Designing a minibinder against a DUF4176 protein

The binder covers a surface made of one helix, a neighbouring stretch of strand and the loops that adjoin them, where hydrophobic side chains lie among polar groups. The target is a DUF4176 domain-containing protein from Bacillota, and the binder is an 84-residue minibinder that starts out meeting it mainly through its first and fourth helices. Every structure here, and every verdict on whether an edit strengthens, weakens or preserves binding, is computed rather than measured.

Target sequence: MEDFLPIGSVVLLKNANKKLMIYGRKQLQADTGRLWDYVGCLYPEGNISADYTYMFNHLDIAEVIFTGFKNEEEEKFQILLKSIVQKKPEESNG

Starting binder: NRIEELAEIMKNLAKNYPEAGKVMEELIKKYDGKSIKQIRKEFAGDESKILETLPQEEAQALRYLFQIYIAMLALMKKEAEAAQ

Predicted starting complex, target first:
């Protein structure tokens, strides 16, 4: 099961009206070391400055407006992305 | 705690990408005792050479391993300063 949207995907977060474009995945927040599923910039402005960098998780997404480009490289990179997370205990008998 | 979580993530990634893991081990030894600023500068200068020796997937993993290592050093420094 593919868990991560490709870079270039455009989304709306819950309780937000401004579209974001995903340009990073499984990245660490500098101040806290917290790992986030996604990094986004403003759509359509792009990455105009670090002040408009948004980190969020998949569950924070309300709507996927556009799914980014996928090819064989992206499929292989999905395997790497899944390796970055320590497996959390899910349901004990799932 | 966050440092232990990051260490576990590095271990997992290195297990799945063992060439990247070996390179990262060598870099950690090379960077021992250096500041984060110096480590970033040295890695940026050497990156092309290092990555050319690796398959593309291992090179991608090494980039993540390096960022995790830097984050761990930053958190260790922050904890040390808070204890003073």
């Amino acid at each position: 099961m593919e868990d991560f949207l490709p870079i270039g995907s455009v989304v709306l977060l819950k309780n937000a009206n401004k579209k974001l474009m995903i340009y990073g995945r499984k990245q660490l927040q500098a101040d806290t070391g917290r790992l986030w599923d996604y990094v986004g910039c403003l759509y359509p402005e792009g990455n105009i400055s670090a002040d408009y960098t948004y980190m969020f998780n998949h569950l924070d997404i309300a709507e996927v407006i556009f799914t980014g480009f996928k090819n064989e490289e992206e499929e292989k990179f999905q395997i790497l992305l899944k390796s970055i997370v320590q497996k959390k205990p899910e349901e004990s008998n799932g | 705690n966050r440092i232990e979580e990051l260490a576990e993530i590095m271990k997992n990634l290195a297990k799945n990408y063992p060439e990247a893991g070996k390179v990262m081990e060598e870099l950690i030894k090379k960077y021992d005792g250096k500041s984060i600023k110096q480590i970033r500068k040295e890695f940026a200068g050497d990156e092309s050479k290092i990555l050319e020796t690796l398959p593309q997937e291992e090179a991608q993993a090494l980039r993540y391993l390096f960022q995790i290592y830097i984050a761990m050093l930053a958190l260790m420094k922050k904890e040390a300063e808070a204890a003073q």

Each round edits the incumbent, the best design so far. Residues of the target are marked as such, and all others belong to the binder.

1. Can Glu8Pro, Ile9Leu and Tyr17Glu together be regarded as beneficial for engaging the target? Result: No, they are predicted to be strongly detrimental. In the starting design, Ile9 in helix 1 rests on target Ile84, while the loop residue Tyr17 touches target Leu80 and hydrogen-bonds to its backbone. Glu8 has no steady contact. The variant cannot be placed reliably on the target. Proline may disrupt the helix and glutamate may suit a leucine neighbour poorly, but the effects cannot be separated.

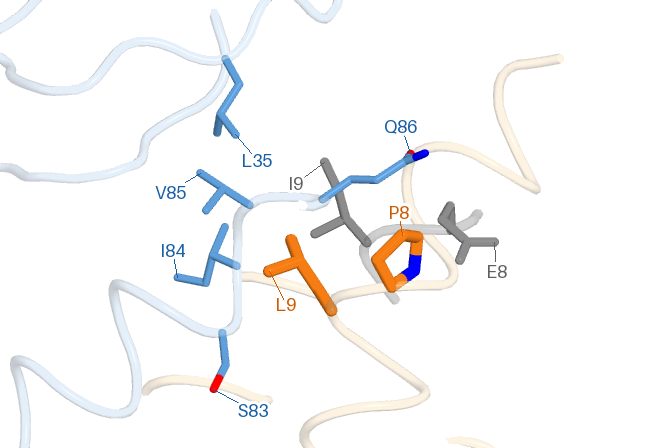
Ile9Leu and Glu8Pro overlaid on the earlier pose near target Ser83, Ile84 and Val85, with old side chains gray, new ones orange and target residues blue. Each close-up shows one of several predicted models, with close polar atoms joined by dashes; the discussion ignores those that don't recur across predictions.

2. Which label fits Gln60Met: beneficial, detrimental or neutral? Result: Detrimental, by prediction. Gln60 in helix 4 lies against target Phe77, and with methionine there the binding arrangement becomes uncertain. Methionine usually suits an aromatic neighbour, so the loss suggests that the polar end of glutamine is useful here.

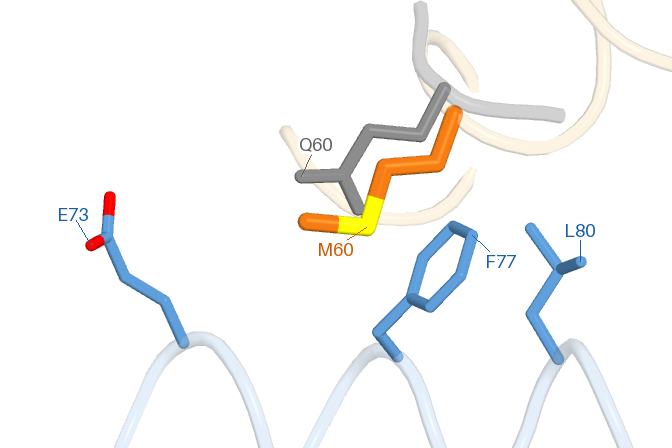
Gln60Met with target Glu73, Phe77 and Leu80.

3. Are Leu13Phe, Tyr17His and Ile68Val tolerated without loss of affinity? Result: No, predicted affinity falls sharply. Leu13 in helix 1 touches target Leu80 and Ile84, Tyr17 meets target Leu80, and Ile68 in helix 4 meets target Leu28. No dependable complex emerges for the variant. The edits add bulk, add polarity and remove a carbon, respectively, and any of these could disturb a hydrophobic fit.

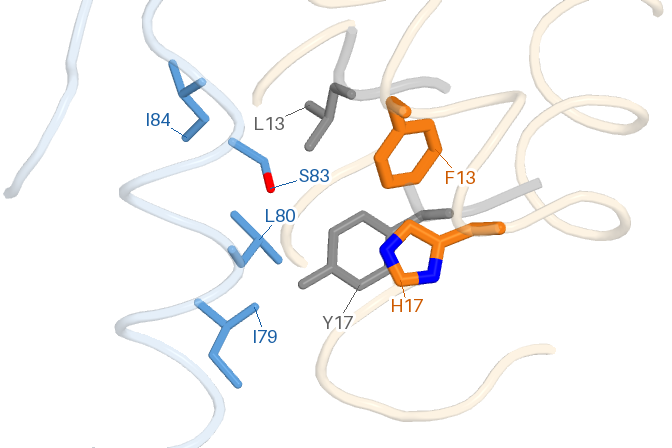
Leu13Phe and Tyr17His overlaid on the earlier pose, with target Ile79, Leu80, Ser83 and Ile84.

4. Does Asn16Arg benefit engagement of the target? Result: No, it is computed to be highly detrimental. Asn16 in helix 1 sits against target Ser83 and hydrogen-bonds to it, whereas the arginine variant finds no convincing position. A long, charged side chain probably cannot reproduce the close contact of a short amide.

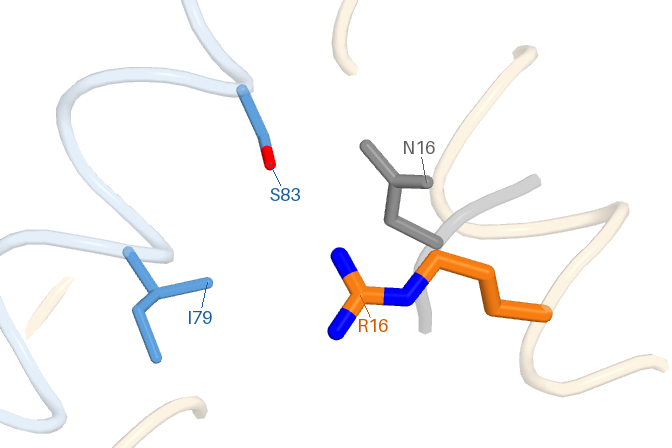
Asn16Arg overlaid on the earlier pose, with target Ile79 and Ser83.

5. Is the combination of Tyr17Phe, Ile68Leu and Ala71Gln beneficial, detrimental or neutral? Result: Beneficial in the prediction, and all three edits enter the incumbent. Phe17 gives up tyrosine's hydrogen bond but lies against target Ile79 as well as Leu80. Leu68 keeps the contact with target Leu28, and Gln71, also in helix 4, settles against that leucine, which alanine only grazed. Elsewhere, Ala61 gains contact with target Leu80 and Asn16 with target Ile79, while losses include the bond from Lys78 to the backbone of target Asp31. Better hydrophobic coverage may explain the gain, though no single edit can claim it.

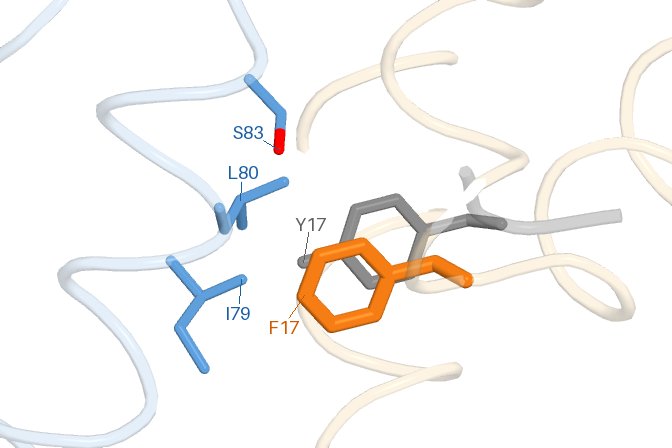
Tyr17Phe with target Ile79, Leu80 and Ser83.

6. Can the binder take Leu68Tyr, Gln71Leu and Lys78Asn without losing affinity? Result: No, modelled affinity drops. Tyr68 still touches target Leu28, reaches target Ile84 and hydrogen-bonds to the backbone of target Lys26. Leu71 adds target Ala30, while Asn78 loses lysine's faint contact with that loop. Helix 1 contacts also shift, with Ile9 leaving target Ile84 for Gln86. The new contacts may come at the expense of the overall fit.

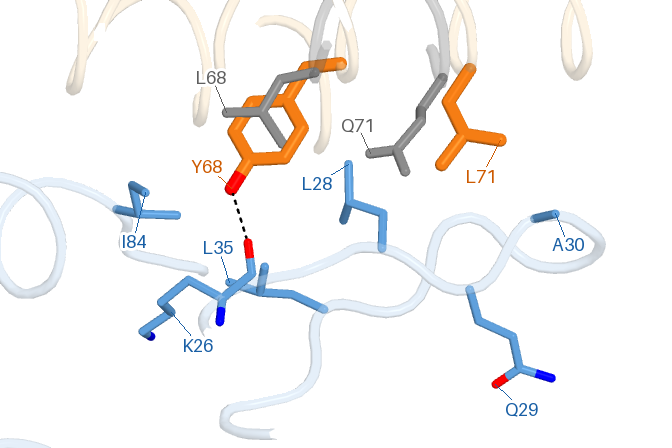
Leu68Tyr and Gln71Leu with target Lys26, Leu28, Ala30 and Ile84.

7. Can Gln67Arg be counted as beneficial for binding? Result: Yes, it is predicted to be beneficial, and it is carried forward. Neither the old nor the new side chain at this helix 4 position holds a steady contact with the target in this comparison, so the contacts do not explain the gain. An effect on helix stability or charge balance is possible.

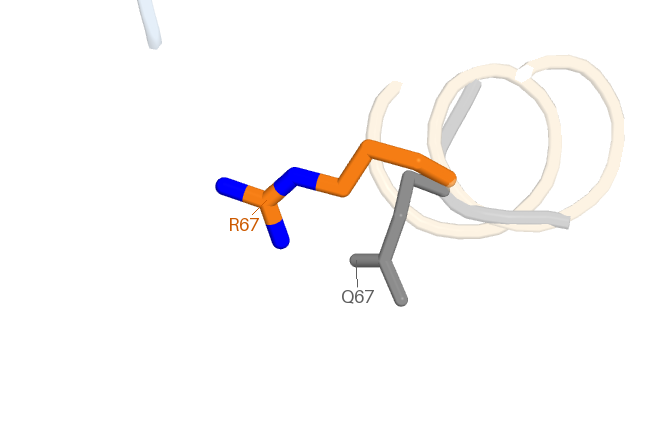
Gln67Arg, with no target residue near enough to draw.

8. Should Arg2Trp be called beneficial, detrimental or neutral? Result: Detrimental, with a large predicted loss. Arg2, at the start of helix 1, only brushes target Thr32 and Gly33 in the incumbent, yet the variant has no trustworthy bound arrangement. So light a contact hardly accounts for this, although the lost charge or the bulky ring may matter.

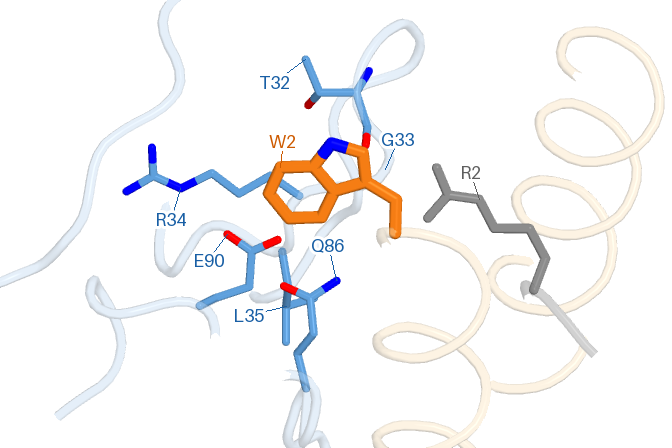
Arg2Trp overlaid on the earlier pose, with target Thr32, Gly33 and Arg34.

9. Are Asn12Gln and Glu57Lys tolerated with affinity intact? Result: No, much of the predicted affinity is lost. Asn12 in helix 1 hydrogen-bonds to the backbone of target Ser83, and Glu57 in helix 4 forms a salt bridge with target Lys76. The variant's placement is uncertain. Setting lysine opposite lysine plausibly causes repulsion, but the longer amide at position 12 could also contribute.

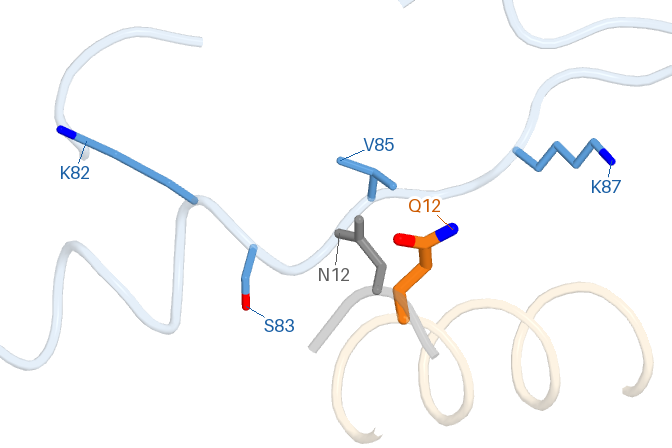
Asn12Gln with target Lys82, Ser83, Val85 and Lys87.

10. Do Ile9Met, Gln60Phe and Ala61Leu help the binder engage the target? Result: No, they are modelled as severely detrimental. In the incumbent, Ile9 skims target Ser83 to Val85, Gln60 leans on target Phe77, and Ala61 in helix 4 meets target Leu80. No reliable complex is found after the edits. Larger side chains at adjacent positions 60 and 61 may crowd the target helix.

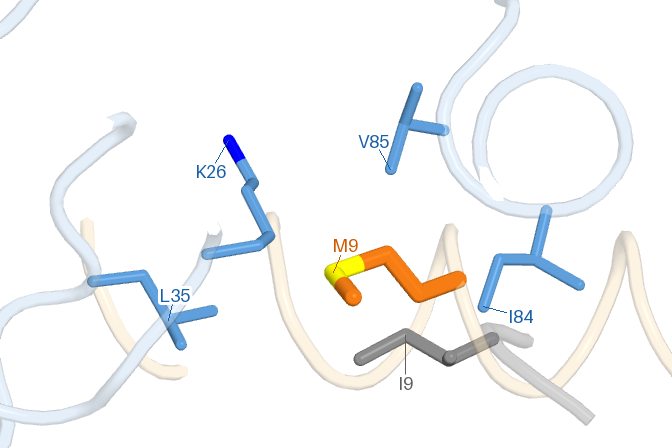
Ile9Met with target Lys26, Leu35, Ile84 and Val85.

11. Which describes Leu68Glu: beneficial, detrimental or neutral? Result: Detrimental, and heavily so in the prediction. Leu68 makes a leucine-to-leucine contact with target Leu28, and the glutamate variant cannot be positioned with confidence. The likely cost is stripping water from a charged group to set it against a hydrocarbon.

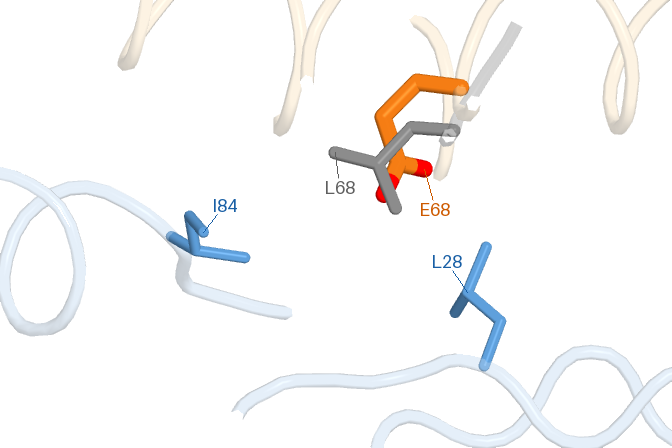
Leu68Glu with target Leu28 and Ile84.

12. Does affinity hold with Glu5Leu, Tyr64Trp and Leu68Ile? Result: No, computed affinity falls steeply. Glu5 in helix 1 hydrogen-bonds to target Gln86. Tyr64 in helix 4 nestles among target Phe77, Leu80, Leu81 and Ile84 and bonds to the backbone of target Arg25, while Leu68 touches target Leu28. The variant's binding mode is unresolved. Leucine cannot make glutamate's bond, tryptophan may be too large, and isoleucine branches differently, so the cause stays open.

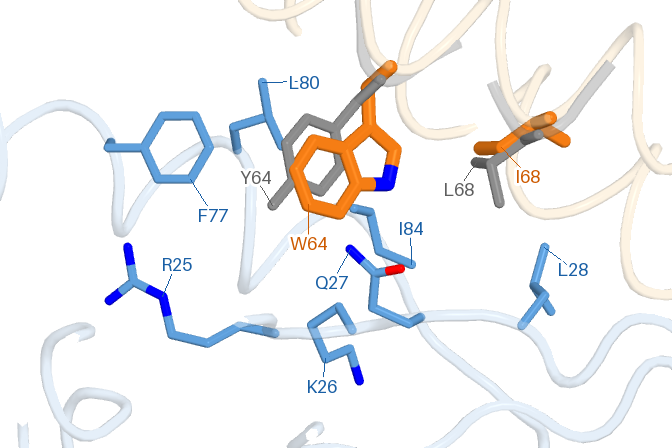
Tyr64Trp and Leu68Ile with target Arg25, Leu28, Phe77, Leu80 and Ile84.

13. Can Arg2Trp with Tyr64His be regarded as beneficial? Result: No, the pair is predicted to be strongly detrimental. Trp2 lies along target Thr32, Gly33 and Arg34 and bonds to the backbone of target Thr32, where arginine made only glancing contact. His64 keeps target Phe77, Leu80 and Ile84 but loses target Leu81 and the bond to target Arg25. Arg2Trp was very damaging alone in round 8, so the loss cannot be pinned on histidine.

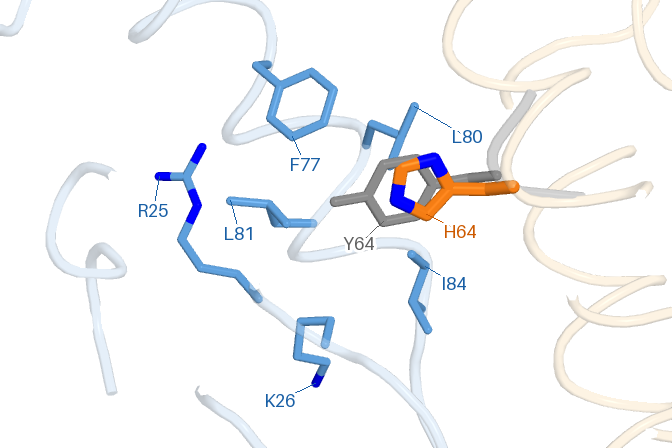
Tyr64His with target Arg25, Phe77, Leu80, Leu81 and Ile84.

14. Is Thr53Lys beneficial, detrimental or neutral? Result: Detrimental, by a wide computed margin. Position 53 in helix 3 has no lasting target contact before or after. Elsewhere, Tyr64 gains contact with target Lys26, including a backbone hydrogen bond, while Gln71 loses its bond to the backbone of target Leu28. This hints at a shifted fit but does not readily explain so large a loss.

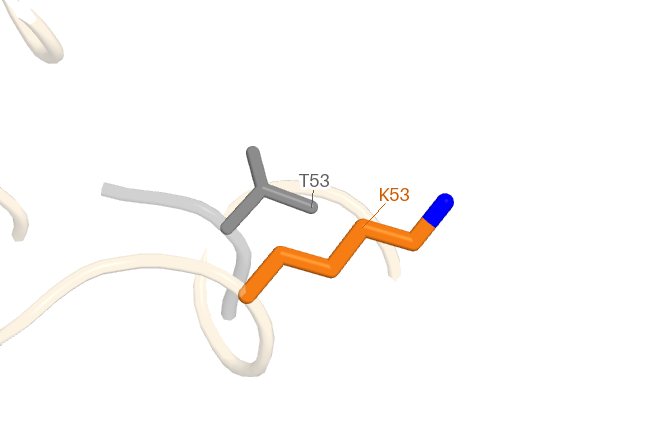
Thr53Lys, with no target residue within drawing range.

15. Is Glu52Lys tolerated without loss of affinity? Result: Yes, predicted affinity is about unchanged, and the incumbent stays as it is. Neither side chain at this helix 3 position steadily touches the target, which may be why even a charge reversal matters little.

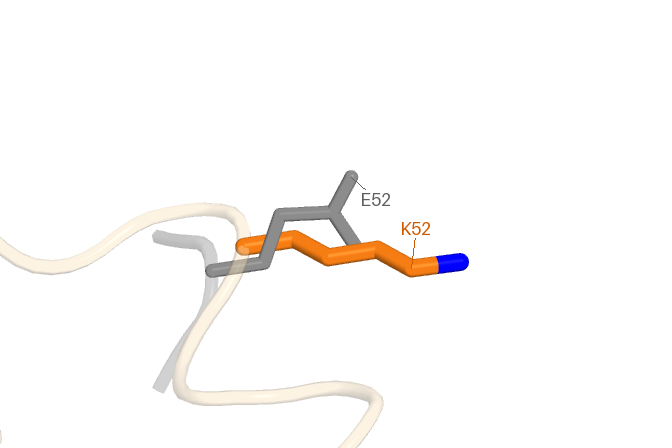
Glu52Lys, with no target residue close enough to appear.

16. Is Ala61Phe beneficial for engagement of the target? Result: No, it is expected to weaken binding greatly. The methyl group of Ala61 already reaches target Leu80, and the phenylalanine variant yields no credible complex. There is probably no room for a ring, which also fits the loss in round 10, where leucine at this position was among the edits.

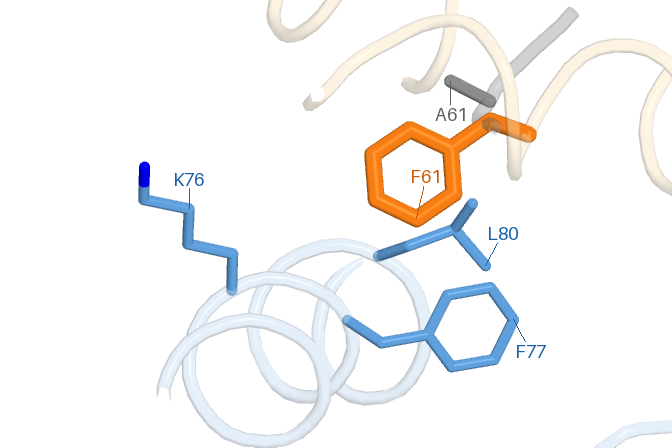
Ala61Phe with target Lys76, Phe77 and Leu80.

17. Which label suits Leu13Ala with Tyr64His: beneficial, detrimental or neutral? Result: Beneficial, as modelled, and both edits join the incumbent. Ala13 only grazes target Leu80, on which leucine rested. His64 lets go of target Leu81 and Ile84, keeps target Phe77 and Leu80, and hydrogen-bonds to the backbone of target Lys26 as well as Arg25. Leu68 now reaches target Ile84 and Gln56 meets target Glu73, while Asn12 trades its bond to target Ser83 for simple contact. The smaller side chains may let the helices settle differently. Histidine had another partner edit in round 13, and neither round isolates its effect.

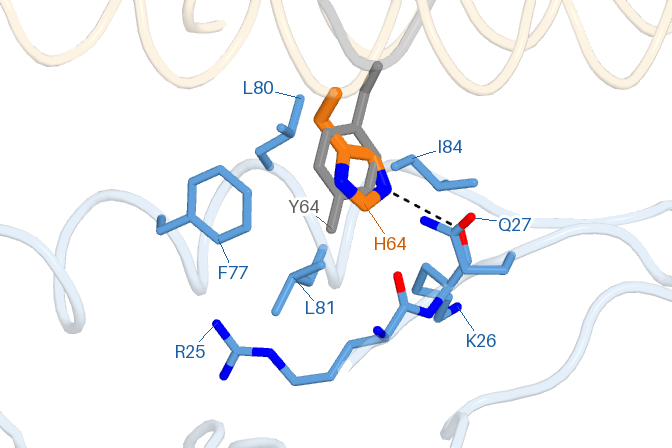
Tyr64His with target Arg25, Lys26, Phe77 and Leu80.

18. Are Arg67Pro and Lys78Arg accepted without a cost in affinity? Result: No, predicted affinity declines. In this incumbent Arg67 lies against target Gln27, a contact that proline loses. Arg78 hydrogen-bonds to the backbone of target Ala30, which lysine scarcely reached. The lost contact and the strain of proline within helix 4 plausibly outweigh that new bond.

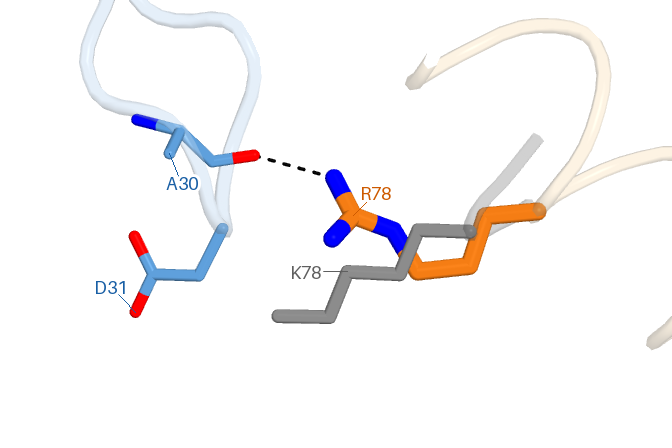
Lys78Arg with target Ala30 and Asp31.

19. Can Glu57Leu, Leu65Arg and Gln71Met be considered beneficial for binding? Result: No, they are computed to be very detrimental. Along helix 4, Glu57 lightly touches target Lys76, Leu65 presses on target Leu80, and Gln71 both contacts target Leu28 and bonds to its backbone. The variant has no well-defined placement. The edits remove a complementary charge, put a charge beside a leucine and delete a hydrogen-bonding amide, and any of these could hurt.

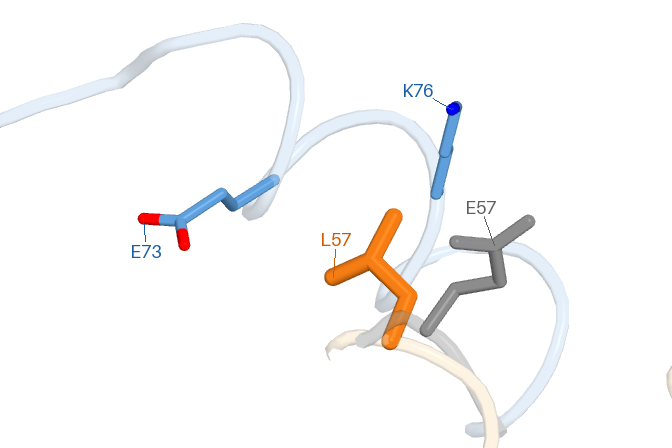
Glu57Leu overlaid on the earlier pose, with target Glu73 and Lys76.

The best design overall is the incumbent from round 17, carrying Leu13Ala, Tyr17Phe, Tyr64His, Gln67Arg, Ile68Leu and Ala71Gln. It is predicted to bind far better than the starting design, and its interface is modelled with confidence.

Final binder: NRIEELAEIMKNAAKNFPEAGKVMEELIKKYDGKSIKQIRKEFAGDESKILETLPQEEAQALRHLFRLYIQMLALMKKEAEAAQ

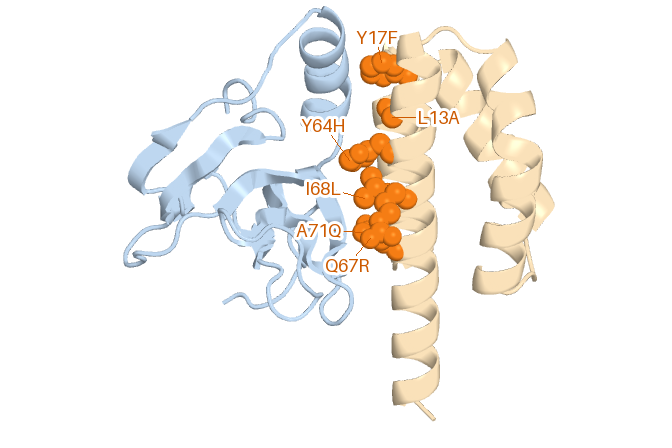
The whole final complex, with the target pale blue, the binder pale orange and side chains that differ from the start as orange spheres.

The predictions favor a binder whose helix 4 covers target Phe77, Leu80, Ile84 and Leu28 while hydrogen-bonding to the backbone of the target strand. The hydrophobic cover comes from a small Ala61 and from Leu65, Leu68 and Met72, with Leu75 reaching target Gly33. Other positions pair close contact with a hydrogen bond: His64, favored together with a small Ala13, bonds to target Arg25 and Lys26, Gln71 to target Leu28, and Gln56 and Gln60 to target Glu73. Arginine is preferred to glutamine at position 67, the only gain traced to a single edit.

Alongside helix 4, the favored design sets the aromatic Phe17 against target Ile79 and Leu80. Helix 1 keeps polar side chains, with Glu5 at target Gln86 and the short amides Asn12 and Asn16 at target Ser83 and Ile79.

The predictions advise against tryptophan at 2, arginine at 16, lysine at 53, methionine at 60, phenylalanine at 61 and glutamate at 68, each of which fares worse on its own. Prolines within the contacting helices and positive charges at 57 or 65 also look unfavorable, though they appear only alongside other edits. Overall, the predictions favor side chains that fit the available space and keep their polar partners over ones that simply add bulk or contacts.